# A nanobody against lanosterol 14-alpha demethylase

Target, lanosterol 14-alpha demethylase: MLFGLLLAGQHTSSTTSAWMGFFLARDKTLQEKCYLEQKTVCGEHLPPLTYDQLKDLNLLDRCIKETLRLRPPIMTMMRMAKTPQTVAGYTIPPGHQVCVSPTVNQRLKDSWVERLDFNPDRYLQDNPASGEKFAYVPFGAGRHRCIGENFAYVQIKTIWSTMLRLYEFDLIDGYFPTVNYTTMIHTPENPVIRYKRRSK

Starting nanobody (VHH): EVQLVESGGGLVQAGGSLGLSCSASGLTFSIYVMGWYRQAPGKQREFVARISPDGGTDYADTVKGRFTISRDNAKNTVYLQMNSLKPEDTAVYYCSSIRVNEPDYWGQGTLVTVSS

Here is the predicted structure of the unmutated complex.
């Protein structure tokens, strides 16, 4: 179980890191703000981040949250009803499977303003999803929430804080990948990106 | 250690004004969303106002046009100016630092009482 959790967390981190890289390469102003946030948190000469300072990368956290909104790592969550369940006036018998799609909930037009746009600033407001409780469920909700969520955030922040302090990223001729739908983990197709070292 | 310390609460007559402040320490204040919440007797804690690092603001509908949130990043302080106070504004007011979009740390609270 523990090794399975670590491997699942690494797949999530890898896929989410790839998608976030393309979102940041597409929005150079946002990319620069993520870079400059590190200077505010740890100082102008960018010493290594402490763990507490890594937790303070609040803009980068919002970018991860928005990446997970638009590109949740798992498209469908399936559970079996063990007792009768009543939802919206319908009774689900025991033994039936129930599916939840985070991609659907996280893009509903009744919940999300500009639902297809990558905008981490939406999380600066009190009700980014019009108060809907289950509008954001990239790792599930309730007692069966994915245990690896916190680990994935730490990994993605470690990777991207390091990458952003070393490199600038751009799309190659405006190329933003399509989604590979052939597995349950939706990865970018042909993930190529331009990078160059930052001048000091 | 993160500490948020509210001040400025007190008794005020309906129609009056009151300014609250919250001094923050132990965090990088300039990158945090800061907010005010309130809890009236017998009610759940509710959102009042928040201010982003760049100065963008968001208010509960019940206080729009009457309350103004502001911040001074040099003083690590967030303010709530409350005008045209009503008895239903009576509550304990809490300062909060907000990570992503949820409160992370809370102050002890300051009591505001609005008499009729």
């Amino acid at each position: 179980m523990l090794f399975g959790l670590l491997l699942a967390g690494q797949h999530t981190s890898s896929t989410t890191s790839a998608w976030m890289g393309f979102f940041l390469a597409r929005d150079k102003t946002l990319q620069e703000k993520c870079y400059l946030e590190q200077k505010t948190v740890c100082g102008e000469h960018l010493p290594p981040l402490t763990y507490d300072q890594l937790k303070d990368l609040n803009l980068l956290d919002r970018c991860i949250k928005e990446t997970l909104r638009l590109r949740p790592p798992i498209m469908t969550m399936m559970r079996m009803a063990k007792t009768p369940q009543t939802v919206a006036g319908y009774t689900i018998p025991p033994g039936h499977q129930v599916c939840v799609s985070p991609t659907v909930n996280q893009r509903l037009k009744d919940s999300w303003v500009e639902r297809l746009d990558f905008n981490p600033d939406r999380y600066l407001q009190d009700n980014p999803a019009s108060g809907e409780k289950f509008a954001y469920v990239p790792f599930g909700a309730g007692r069966h929430r994915c245990i690896g969520e916190n680990f994935a955030y730490v990994q993605i922040k470690t990777i991207w804080s390091t990458m952003l302090r070393l490199y600038e990223f751009d799309l190659i001729d405006g190329y933003f990948p399509t989604v590979n739908y052939t597995t349950m983990i939706h990865t970018p197709e042909n993930p190529v990106i331009r990078y160059k070292r930052r001048s000091k | 250690e993160v500490q948020l310390v509210e001040s400025g609460g007190g008794l005020v007559q309906a129609g009056g004004s009151l300014g609250l402040s919250c001094s923050a320490s132990g965090l990088t204040f300039s990158i945090y969303v800061m907010g005010w919440y309130r809890q009236a007797p017998g009610k759940q804690r509710e959102f009042v106002a928040r201010i982003s690092p760049d100065g963008g603001t968001d208010y509960a509908d019940t206080v729009k046009g009457r309350f103004t949130i502001s911040r001074d990043n040099a003083k690590n302080t967030v303010y709530l100016q409350m005008n045209s106070l009503k008895p239903e504004d009576t509550a304990v007011y809490y300062c909060s630092s907000i990570r992503v979009n949820e409160p992370d740390y809370w102050g002890q609270g300051t009591l505001v009482t609005v008499s009729s």

Numbering runs sequentially along each chain and follows no antibody scheme. All structures and binding outcomes here are computed predictions, not measurements.

The site combines a largely polar helical surface with the target loop carrying Gln125 and Asp126. At the start, the binder's CDR1 lies against target Thr40, Asp56 and Asn58. CDR2 faces target Leu124 through Asp126, while CDR3 meets target Lys55, Asp61, Lys65 and Tyr123. Every substitution is made in the binder, and each trial is compared with the running best, initially the starting nanobody.

## CDR1 and CDR3 along the helices

Trial 1 changes Arg99 to Val and Val100 to Met, and is predicted to impair binding severely. Arg99 hydrogen-bonds to the backbone of target Lys55, which a valine side chain cannot do, and Val100 rests against target Asp61, Lys65 and Tyr123. The variant has no reliable pose, and the two effects cannot be separated.

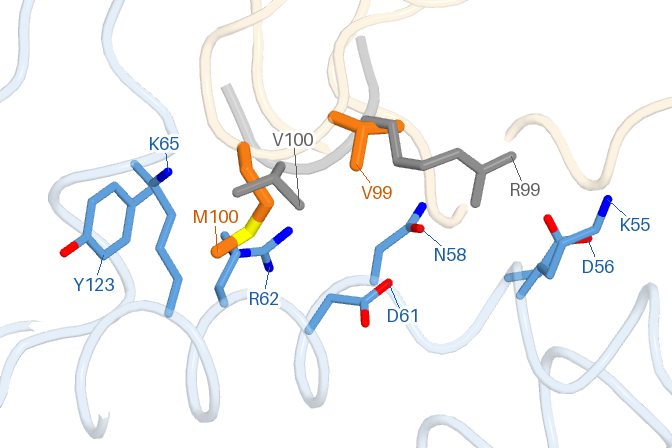
Arg99 to Val and Val100 to Met, overlaid on the earlier pose near target Lys55, Asp61 and Tyr123, with old side chains gray, new ones orange and target residues blue. Throughout, dashed lines are the polar contacts of just the one model drawn; a bond that most other predictions lack is treated as absent in the text.

Trial 2 combines Ile31 to Val, Tyr32 to His and Arg99 to Lys. The calculation strongly disfavors it and cannot place the binder with confidence. Ile31 packs against target Thr40 and Asp56, and Tyr32 hydrogen-bonds to Asp56. Shortening both may loosen CDR1, although the change at position 99 could also contribute.

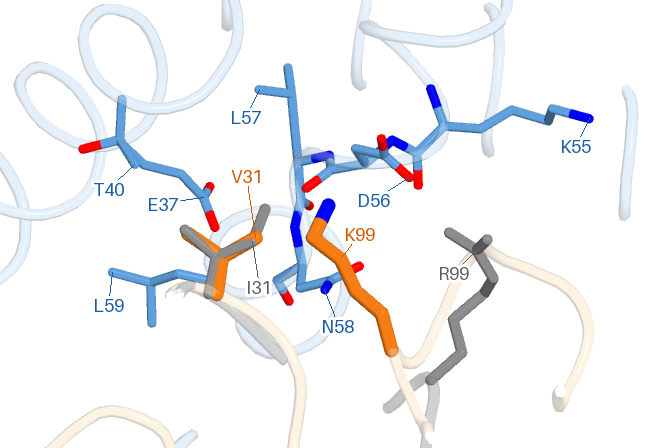
Ile31 to Val and Arg99 to Lys, overlaid on the earlier pose near target Thr40, Lys55 and Asp56.

With Tyr32 to Arg and Arg99 to Ile in trial 3, the modelled interaction gets much weaker. The tyrosine ring that lay against target Asp56 and Asn58 is gone, as is the polar side chain beside target Lys55. Arginine could in principle pair with Asp56, but no dependable pose emerges.

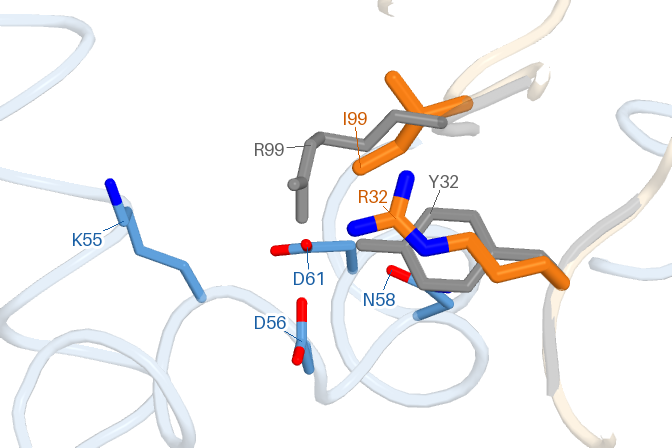
Tyr32 to Arg and Arg99 to Ile, overlaid on the earlier pose near target Lys55, Asp56 and Asn58.

## Around the Leu124–Asp126 stretch of the target

Trial 4, Arg50 to His with Val100 to Gln, is heavily disfavored by the calculation. In CDR2, Arg50 forms a salt bridge with target Asp126 and hydrogen bonds to the backbone of target Leu124 and Gln125. Histidine is shorter and mostly neutral, while glutamine makes a hydrophobic CDR3 position polar. Either could explain why the pose becomes uncertain.

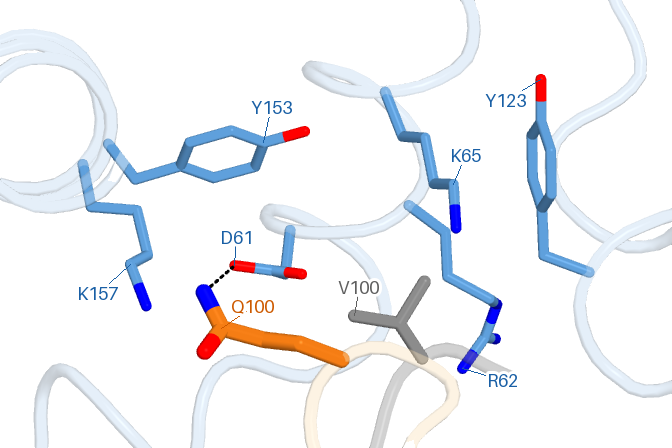
Val100 to Gln, with target Asp61, Arg62, Lys65 and Tyr123.

Trial 5 changes Tyr32 to Thr and Val33 to His, and the modelled interaction weakens sharply, leaving no trustworthy pose. Threonine is probably too short to replace the tyrosine's hydrogen bond to target Asp56. Histidine also adds bulk where Val33 only grazed target Leu124.

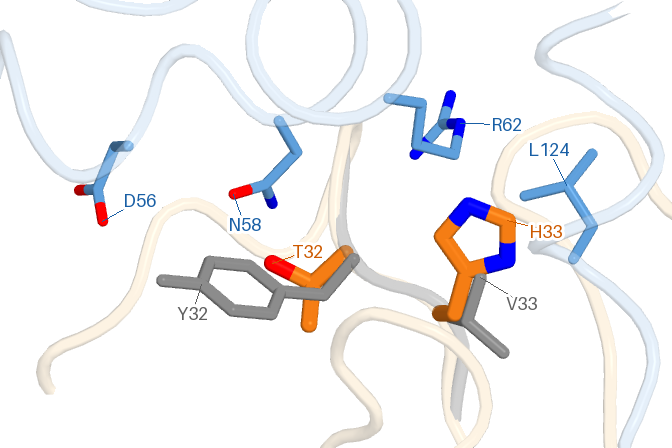
Tyr32 to Thr and Val33 to His, overlaid on the earlier pose near target Asp56, Asn58 and Leu124.

In trial 6, Arg50 to Phe alone is predicted to impair binding greatly, and the binder finds no convincing placement. Phenylalanine supplies bulk, but neither a charge for target Asp126 nor donors for the nearby backbone.

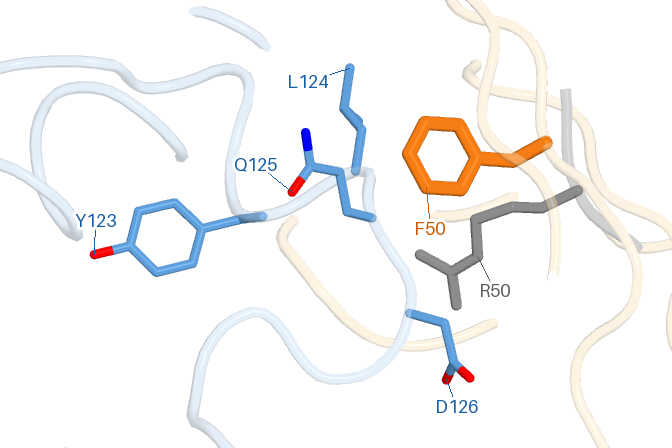
Arg50 to Phe, with target Leu124, Gln125 and Asp126.

Trial 7 makes the single substitution Arg50 to Asn, which the calculation also strongly disfavors. Asparagine can donate hydrogen bonds, yet the pose is again unresolved. Taken with the phenylalanine result, this suggests that the target loop needs arginine's reach and positive charge, beyond simple bulk or polarity.

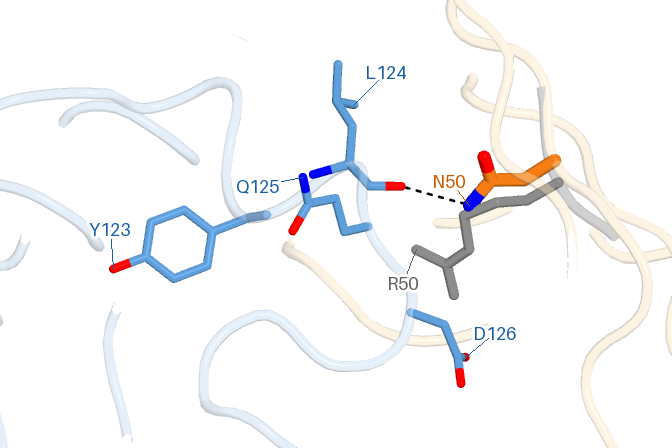
Arg50 to Asn, with target Leu124, Gln125 and Asp126.

Glu102 to Gly, in trial 8, leaves predicted binding about the same. The CDR3 glutamate had no steady target contact, whereas glycine makes a backbone-to-backbone hydrogen bond with target Tyr123. The pose shifts, bringing binder Val33, Arg50 and Ile98 against target Leu124. Meanwhile, binder Ile31 leaves target Thr40 and binder Tyr32 loses target Asp56. These gains and losses appear to cancel, and the starting nanobody remains the running best.

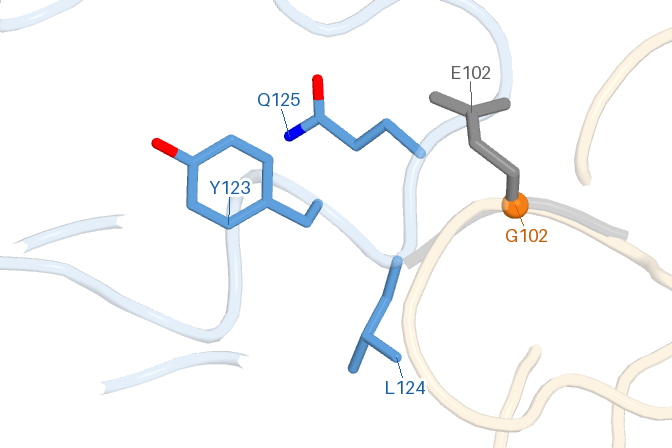
Glu102 to Gly near target Tyr123 and Leu124, with the old binder overlaid on the new pose.

## Across the three CDRs

Trial 9 combines Ile31 to Thr, Val33 to Glu and Asp58 to His, and is predicted to improve binding. Thr31 trades isoleucine's packing for hydrogen bonds to target Asn58 and the backbone of target Asp56, while keeping the existing backbone bond to Asn58. Glu33 packs against target Leu124.

The binder's Asp58 had bonded only to the backbone of target Asp126. His58 lies along the Leu124–Asp126 stretch and hydrogen-bonds to both ends, and it removes a negative charge beside an acidic residue. Elsewhere, binder Thr28 gains hydrogen bonds to target Asp56, while binder Phe47 and Arg50 lose packing against the loop. No single substitution can be credited, and all three enter the running best.

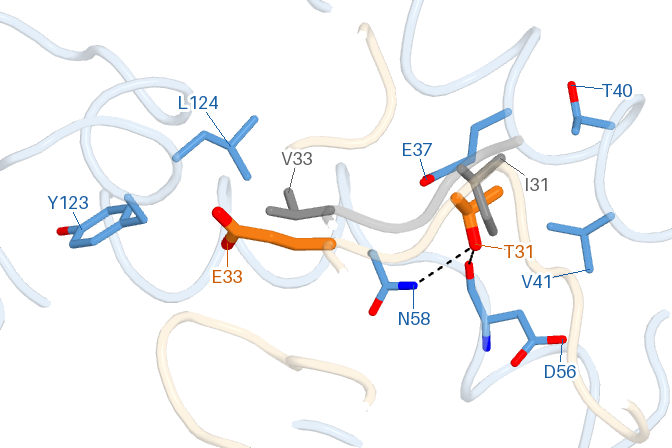
Ile31 to Thr and Val33 to Glu, with target Asp56, Asn58 and Leu124.

In trial 10, Ile98 to Leu and Arg99 to Lys make the modelled interaction stronger, and both are carried forward. Position 98 has no steady target contact before or after. By now Arg99 has a salt bridge to target Asp61 as well as its bond to the Lys55 backbone. Lysine keeps both and adds a hydrogen bond to target Asn58, though it too sits near the like charge of target Lys157. Binder Tyr32 and Asn101 also gain bonds to the target backbone. Lysine is thus acceptable in this setting, which hints that the CDR1 changes were the trouble in trial 2.

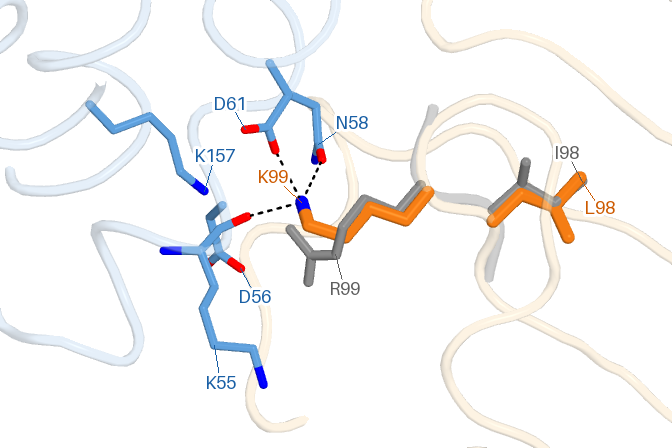
Ile98 to Leu and Arg99 to Lys, with target Lys55, Asn58, Asp61 and Lys157.

Trial 11 changes Thr28 to Asp, Arg50 to Glu and His58 to Asn. The calculation disfavors it by a wide margin and yields no credible pose. Thr28 and Arg50 had bonded to target Asp56 and Asp126, respectively, so both new acids would probably be repelled. Asparagine also gives up the ring that His58 laid against the loop.

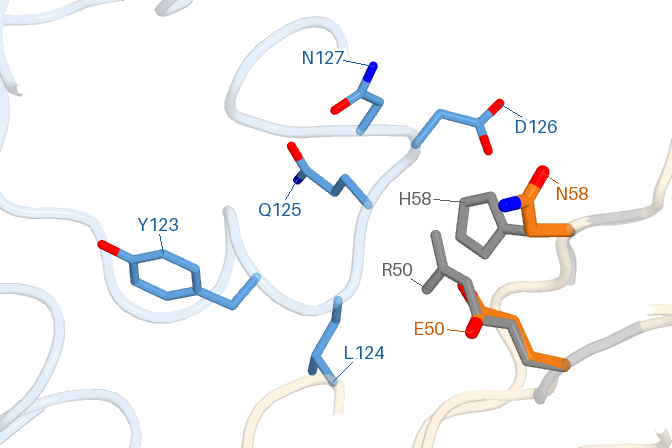
Arg50 to Glu and His58 to Asn, overlaid on the earlier pose near target Leu124, Gln125 and Asp126.

Trial 12, Val100 to Leu, is favored by the calculation and becomes the running best. Valine touched target Lys65 and Tyr123. The longer leucine leaves Tyr123 and settles among target Asp61, Arg62, Lys65 and Tyr153. It probably fills the space between the tyrosine ring and the charged residues' carbon stems better, outweighing a lost hydrogen bond from binder Tyr105 to target Lys55.

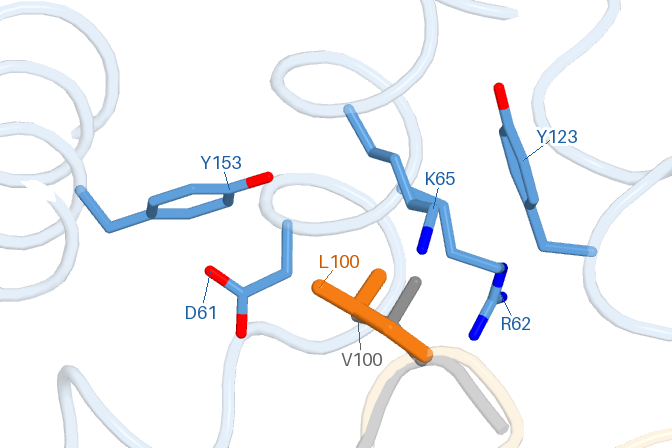
Val100 to Leu, with target Asp61, Arg62, Lys65, Tyr123 and Tyr153.

## CDR1 and its neighbors

With Thr31 to Phe and Ser52 to Arg in trial 13, the modelled interaction gets far weaker and the binder's position is unclear. Phenylalanine lacks the hydroxyl that suits target Asp56 and Asn58. In CDR2, arginine replaces a small residue lying against target Leu124, so crowding is plausible at either position.

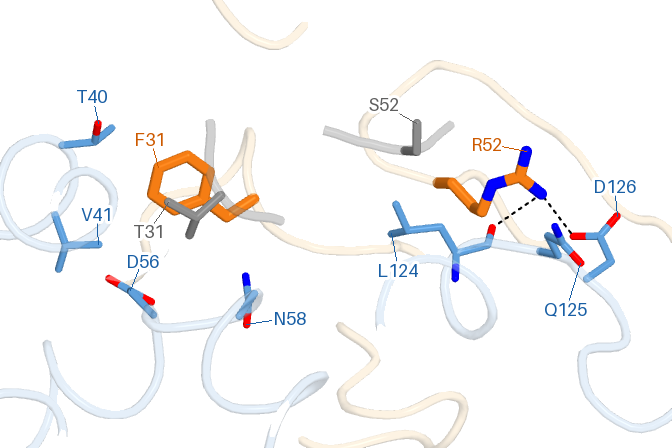
Thr31 to Phe and Ser52 to Arg, with target Asp56, Asn58 and Leu124.

Trial 14 pairs Leu27 to Ile with Thr31 to Glu and is predicted to impair binding markedly. Position 27 only brushes target Asp56 in either form. Glu31 packs against target Glu37, Thr40 and Val41, but of threonine's hydrogen bonds it keeps only the backbone one to target Asn58. The lost bonds and repulsion from Glu37 are the likely causes.

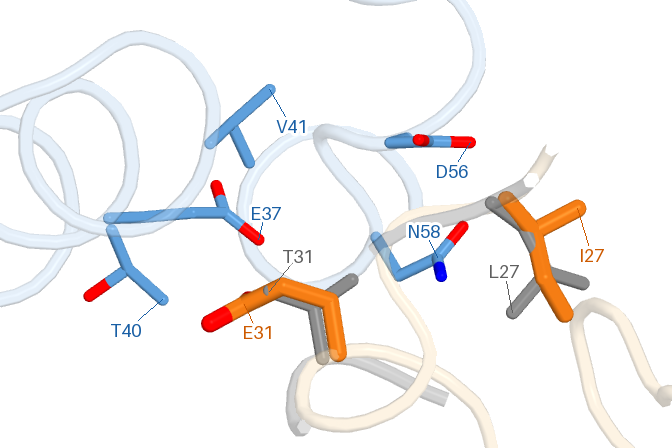
Leu27 to Ile and Thr31 to Glu, with target Glu37, Thr40, Asp56 and Asn58.

Trial 15 makes two reversions, Glu33 to Val and Leu100 to Val, and the modelled interaction weakens. Val33 hardly reaches target Leu124, and binder Pro53 loses that contact too. Val100 returns to target Tyr123, giving up Asp61, Arg62 and Tyr153. This agrees with trial 12 but leaves the separate value of Glu33 unknown.

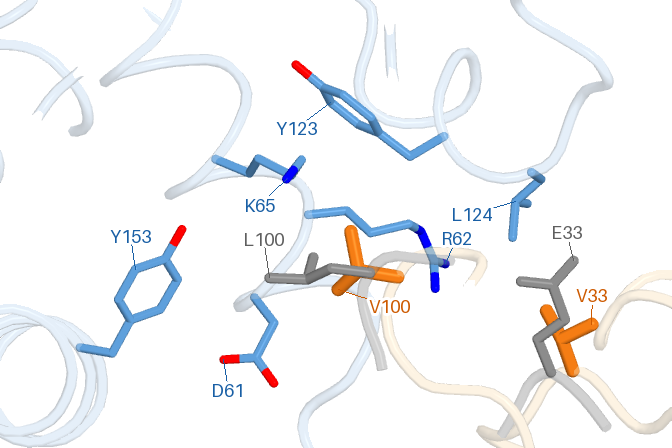
Glu33 to Val and Leu100 to Val, with target Arg62, Tyr123, Leu124 and Tyr153.

## The complete interface

The best design overall comes from trial 12: EVQLVESGGGLVQAGGSLGLSCSASGLTFSTYEMGWYRQAPGKQREFVARISPDGGTHYADTVKGRFTISRDNAKNTVYLQMNSLKPEDTAVYYCSSLKLNEPDYWGQGTLVTVSS

It carries Ile31 to Thr, Val33 to Glu, Asp58 to His, Ile98 to Leu, Arg99 to Lys and Val100 to Leu. The calculation favors it greatly over the start and models its interface with confidence.

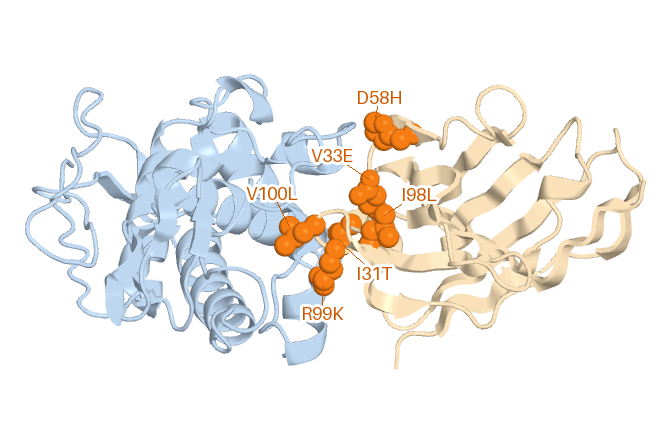
The final complex, with the target pale blue, the binder pale orange and side chains that differ from the start as orange spheres.

The predictions favor hydroxyl-bearing CDR1 residues (Thr28, Thr31 and Tyr32) against target Asp56 and Asn58. At the target loop, they favor the long, positive Arg50 for Asp126, with His58 alongside and binder residues 33, 52 and 53 packed around Leu124. In CDR3, they favor Lys99 linking target Lys55, Asn58 and Asp61, and the hydrophobic Leu100 reaching toward target Tyr153. Single substitutions support the choices at positions 50 and 100, while the rest depend on combined changes.

The predictions argue most clearly against replacing Arg50. Less directly, they argue against losing Tyr32, putting hydrophobic residues at 99, adding bulk at 31 and 52, and placing acids beside target Glu37, Asp56 or Asp126.